# Tuning a nanobody against a bacterial sugar phosphate isomerase/epimerase

A phenylalanine in a loop is the only aromatic residue at this site on a bacterial sugar phosphate isomerase/epimerase. The rest of the site includes a strand and helices that mix hydrophobic and acidic side chains.

Target sequence, possibly one domain of the protein: MPKRKQMLHILKTPTDDLQRTFMYALSLGYSCLQIPLFEMEGEAPDYDELIDLIFDFDEVICWW

Starting nanobody, 122 residues: EVQLVESGGGLVQPGGSLRLSCAASGFIQSILKIGWFRQAPGQEREFVAWIRWLGSPAYYSDSAKGRFTISRDNAKNTVYLQMNSLKPEDTGVYFCAKSSLPLRRSYYYDSWGQGTQVTVSS

Structure prediction before any mutation:
Amino acid sequence: MPKRKQMLHILKTPTDDLQRTFMYALSLGYSCLQIPLFEMEGEAPDYDELIDLIFDFDEVICWW
Amino acid sequence: EVQLVESGGGLVQPGGSLRLSCAASGFIQSILKIGWFRQAPGQEREFVAWIRWLGSPAYYSDSAKGRFTISRDNAKNTVYLQMNSLKPEDTGVYFCAKSSLPLRRSYYYDSWGQGTQVTVSS
Repeated sequence: MPKRKQMLHILKTPTDDLQRTFMYALSLGYSCLQIPLFEMEGEAPDYDELIDLIFDFDEVICWW
Repeated sequence: EVQLVESGGGLVQPGGSLRLSCAASGFIQSILKIGWFRQAPGQEREFVAWIRWLGSPAYYSDSAKGRFTISRDNAKNTVYLQMNSLKPEDTGVYFCAKSSLPLRRSYYYDSWGQGTQVTVSS
């Protein structure tokens, strides 16, 4: 059986209700992961891990 | 919020095997990776292995390489740690933890299980 496609949501700011509704609609039919970068509080991400993650997913949406 | 529950610990003889389970529930879309850690009495918590919740990468500490295998079953929302060729120095409480952030592996795990005891002795 083919696996579900995977969608990555990268969150640069906290989400509001409208954005969450839109994210839900876009995510239908996908296995999803949400990465809350806004929680890093000024620390830099591990960019090697972030790049590997981005290329491992079928769709990537960044929200700011 | 994510809840993590470990199971599968126990008493085993040197050279034996155990399989630990980490069952996740709650908002699993926030799980970037699951890591296993262990802590012996009087010692700091030690990284053992992590696996990406979605995708391929897994990584092992030097002490785990070649003996331990981390895997996942996303249909059951569960991560496993298969531990083979166990030694007395593997004794300790084993914890699983989740991270939502792409940070260095030992730094930001934001939800932790209660732990499961592994004892390796003759």

Residues are numbered sequentially along each chain, not by an antibody scheme; CDR1, CDR2 and CDR3 are the nanobody's binding loops. Every structure and every gain, loss or neutral effect described here was computed, not measured. Each variant was made from and compared with the parent sequence, meaning the best design up to that point.

## 1. S99T

The change S99T, in CDR3, was predicted to improve binding. Neither serine nor threonine made a lasting contact with the target. Elsewhere, binder K33 settled against target E49, already its salt-bridge partner, while binder L32 lost contact with target I35. Threonine's branched side chain may have steadied the loop, but the contacts did not establish a cause. T99 was carried forward.

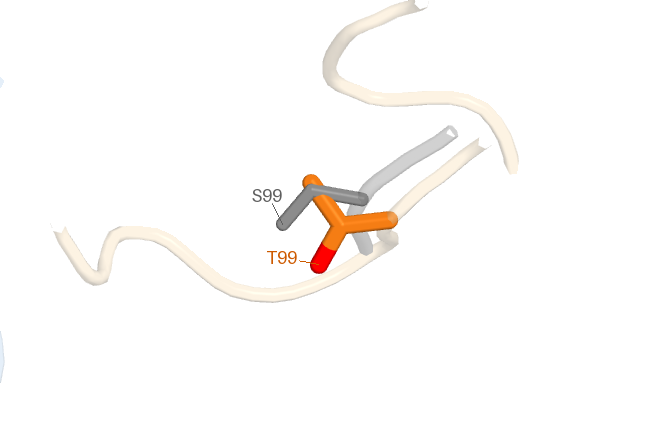
Close-up of S99T, with the old side chain gray and the new one orange; target residues, blue in these close-ups, are too distant to appear here. Throughout, dashed lines are the polar contacts of just the one model drawn; the description keeps to bonds found in a majority of the models.

## 2. P102Q

P102Q, also in CDR3, was predicted to impair binding severely. The proline had nestled among target I35, L37, M40 and E49, and its backbone had hydrogen-bonded to that of target D46. With glutamine, the nanobody could not be placed reliably on the target. Proline probably supplied both a compact nonpolar surface and a restrained backbone, which a flexible polar residue would not. The parent sequence kept P102.

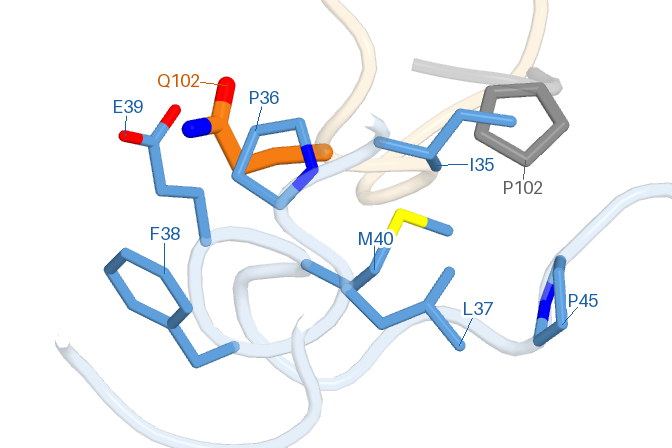
P102Q, with the variant overlaid on the parent's pose, beside target I35, P36, L37, M40 and P45.

## 3. S100M

A large loss of binding was predicted for S100M in CDR3. Both serine and methionine lay against target P36, and the variant even removed a close approach between like charges, binder D110 and target E39. The contacts therefore did not explain the result, although the longer side chain may have been hard to accommodate. Serine stayed.

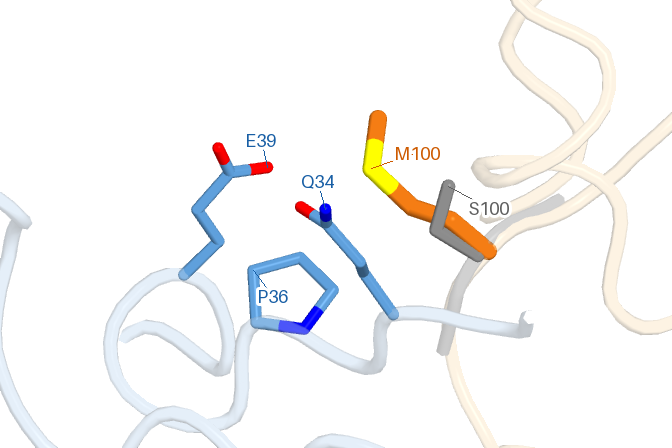
S100M beside target Q34, P36 and E39.

## 4. L101I

The CDR3 change L101I was predicted to impair binding and was set aside. Leucine had touched target P36 and M40, whereas isoleucine reached only M40. Binder K33 also lost its packing against target E49, binder P102 its contact with target L37, and binder R104 its salt bridge to target D46. Isoleucine branches closer to the backbone than leucine, so shape seemed to matter even at equal size.

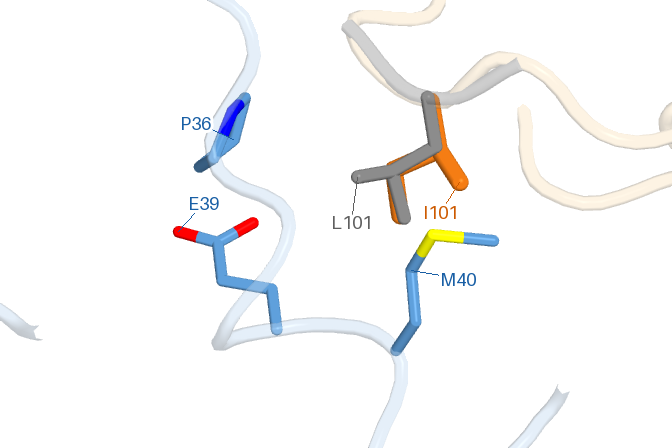
L101I with target P36, E39 and M40.

## 5. R105K

R105K, in CDR3, left predicted binding essentially unchanged. Lysine formed a salt bridge with target E43 just as arginine had, suggesting that this loop glutamate accepted either positive group. The parent sequence retained arginine.

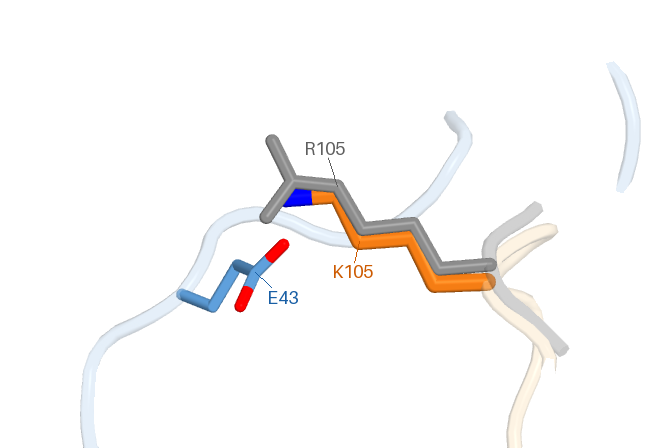
R105K next to target E43.

## 6. L54F

In CDR2, L54F was predicted to improve binding. Leucine had contacted only target F57; phenylalanine kept that contact and extended to target Q6, C32 and L33, all in strands. Its broad, flat ring probably covered this largely uncharged patch more fully. Although binder K33 no longer lay closely against target E49, the variant became the parent sequence, now carrying S99T+L54F.

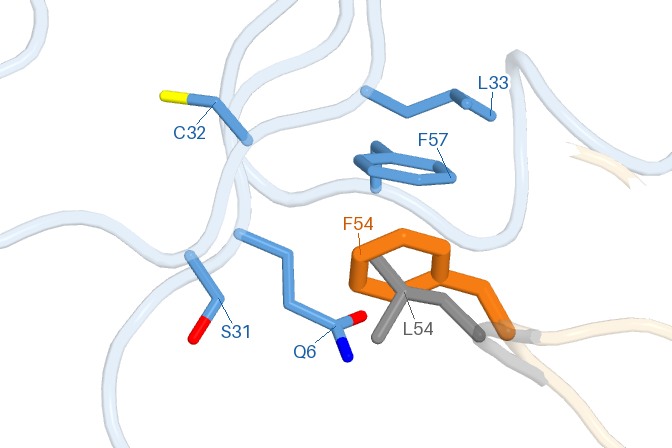
L54F among target Q6, S31, C32, L33 and F57.

## 7. I34M

The predicted effect of I34M, in CDR1, was neutral. Neither side chain engaged the target consistently, so there was no direct interaction to gain or lose. The change was not kept.

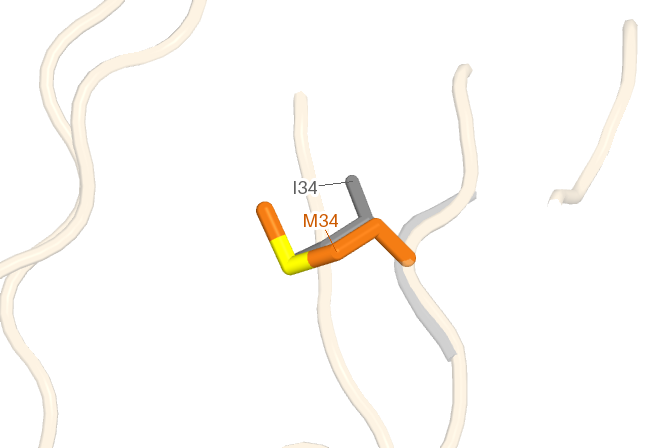
I34M, with no target residue near enough to be drawn.

## 8. L101M

L101M was predicted to impair binding. Leucine had spanned target P36 and M40, while methionine lay against E39 and M40, and binder L32 regained contact with target I35. As with isoleucine, a hydrophobic replacement kept M40 but gave up P36, which suggested that leucine's fit against that proline was valuable. Leucine remained in place.

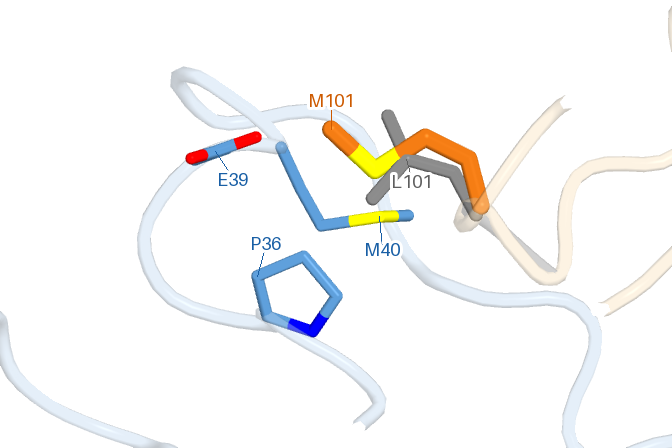
L101M beside target P36, E39 and M40.

## 9. R104K

With R104K in CDR3, predicted binding stayed about level. Both residues rested against target D46, and both offer a long, positively charged side chain suited to an acidic neighbour. The parent sequence was left as it was.

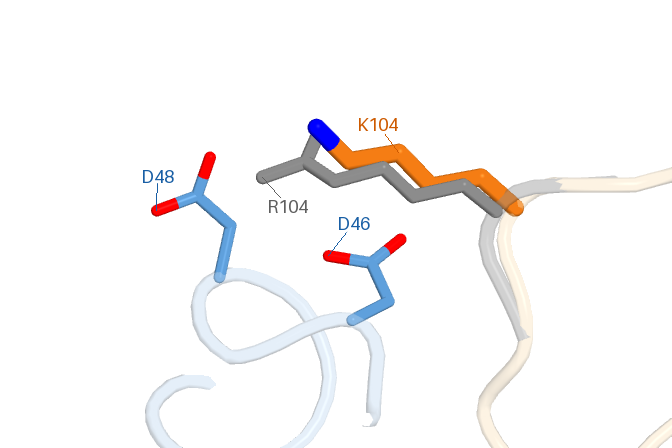
R104K near target D46 and D48.

## 10. F27T

The CDR1 change F27T made little difference to predicted binding. Phenylalanine had leaned on target Q34, whereas the smaller threonine found no regular partner. Binder Q29 gained side-by-side contact with that same glutamine, so either it compensated or the ring had contributed little. F27 was retained.

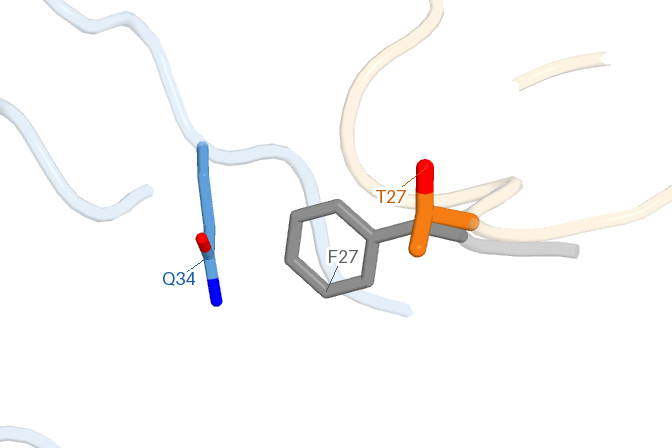
F27T next to target Q34.

## 11. L101G

L101G was predicted to impair binding greatly and was discarded. Where leucine had covered target P36 and M40, glycine only grazed I35 and M40. Its neighbours suffered too: binder P102 lost target L37, and binder L103 lost target E43. Removing the side chain probably both left a hydrophobic surface uncovered and loosened the loop, consistent with a larger penalty than for isoleucine or methionine.

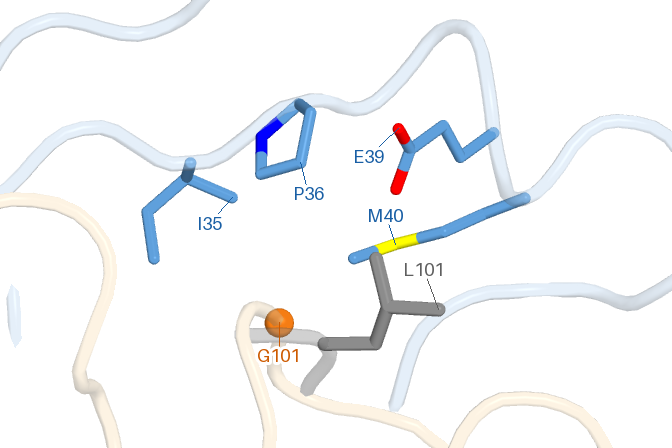
L101G with target I35, P36, E39 and M40.

## 12. L103S

L103S, in CDR3, was predicted to improve binding. Leucine had pressed against target M40 and E43, while serine merely brushed M40, D46 and E49. Around it, binder Y108 gained contact with target M40 and binder K33 again lay against target E49, although binder P102 lost target L50. A smaller, polar residue may have let its neighbours settle more favorably, despite doing less itself. The parent sequence became S99T+L54F+L103S.

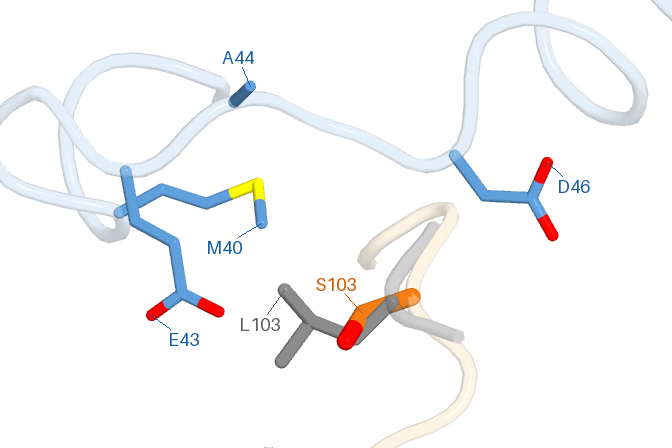
L103S beside target M40, E43, A44 and D46.

## 13. R105F

No appreciable shift in binding was predicted for R105F. Phenylalanine preserved arginine's contact with target E43 but could not form its salt bridge, and binder Y107 gained a hydrogen bond to that glutamate. The new bond may have offset the loss; together with R105K, this suggested a tolerant position where charge was optional. The change was not adopted.

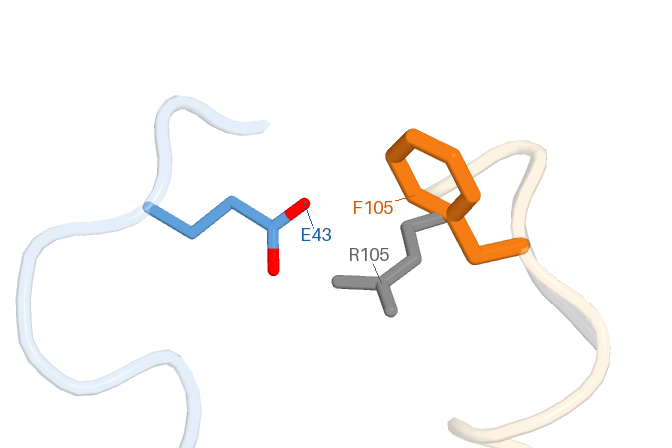
R105F next to target E43.

## 14. K33R

K33R, in CDR1, was predicted to bind about as well as the parent sequence. Arginine maintained the salt bridge to target E49 without lysine's close packing against it. Preserving the charge pair was apparently enough, though no uncharged residue was tried here. Lysine stayed.

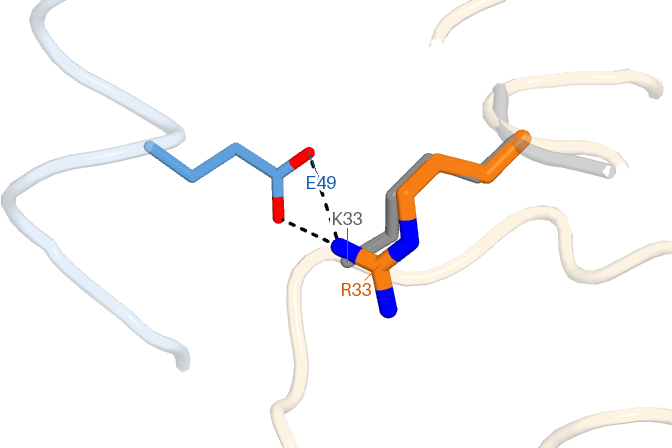
K33R beside target E49.

## 15. R52I

The CDR2 change R52I was predicted to impair binding sharply. Arginine had formed salt bridges with target E49 and D52 while lying against L53, but isoleucine made only glancing contact with E49. Binder Q29 also lost a hydrogen bond to target Q34 and binder F54 lost target Q6, while binder P102 regained target L50. A short, uncharged side chain was probably a poor match for this acidic helix. R52 was kept.

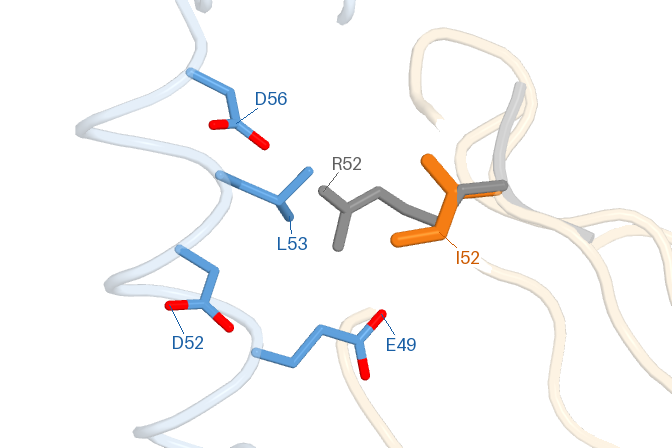
R52I with target E49, D52, L53 and D56.

## 16. L32W

For L32W in CDR1, the prediction was strongly impaired binding. Tryptophan kept leucine's contacts with target L33 and L53 and added I35 and E49, while binder P102 gained target M40 and P45. However, binder R52 lost both its salt bridge to target E49 and its contact with L53, and binder K33 lost its packing against E49. The bulky ring probably displaced these basic neighbours, costing more than the added contacts returned. The parent sequence kept leucine.

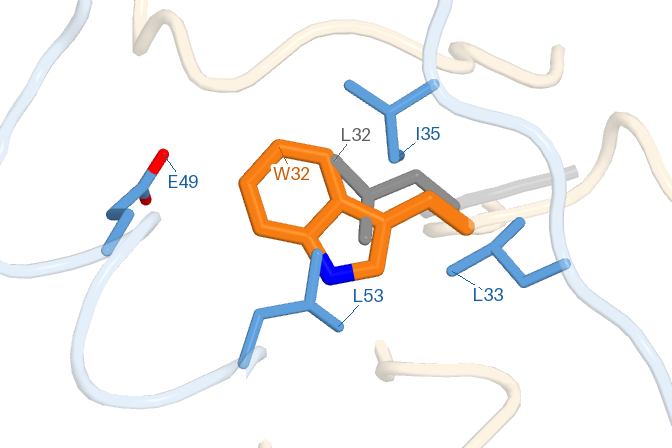
L32W among target L33, I35, E49 and L53.

## The resulting design

The best design overall was S99T+L54F+L103S. It was predicted to bind far better than the starting nanobody, and its interface was modelled with confidence.

Final sequence: EVQLVESGGGLVQPGGSLRLSCAASGFIQSILKIGWFRQAPGQEREFVAWIRWFGSPAYYSDSAKGRFTISRDNAKNTVYLQMNSLKPEDTGVYFCAKTSLPSRRSYYYDSWGQGTQVTVSS

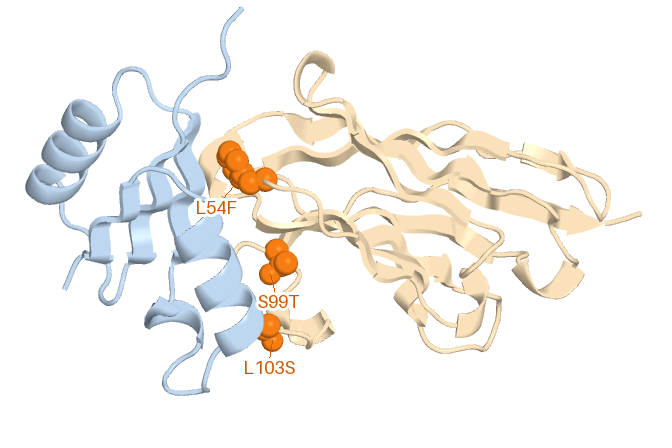
The whole final complex, with the target pale blue, the binder pale orange and the side chains changed by S99T+L54F+L103S as orange spheres.

## What this target wants from a binder

The predictions favored a closely fitted hydrophobic centre in CDR3: leucine at binder position 101 against target P36 and M40, and proline at 102 against target I35 and L37, with a backbone hydrogen bond to D46. Around this pair they favored modest polar side chains, namely threonine at 99 and serine at 100 and 103.

In CDR2, they favored an aromatic ring at 54, spanning target F57 and the nearby strands, and arginine at 52, reaching target E49 and D52. In CDR1, leucine suited position 32, and either lysine or arginine at 33 paired with target E49. Binder positions 27, 34, 104 and 105 tolerated the replacements tried.

The predictions argued against replacing binder L101 or P102, adding bulk at 32 or 100, or exchanging R52 for a short hydrophobic residue. More contact at one position did not guarantee better predicted binding, so each side chain is best judged together with its effect on its neighbours.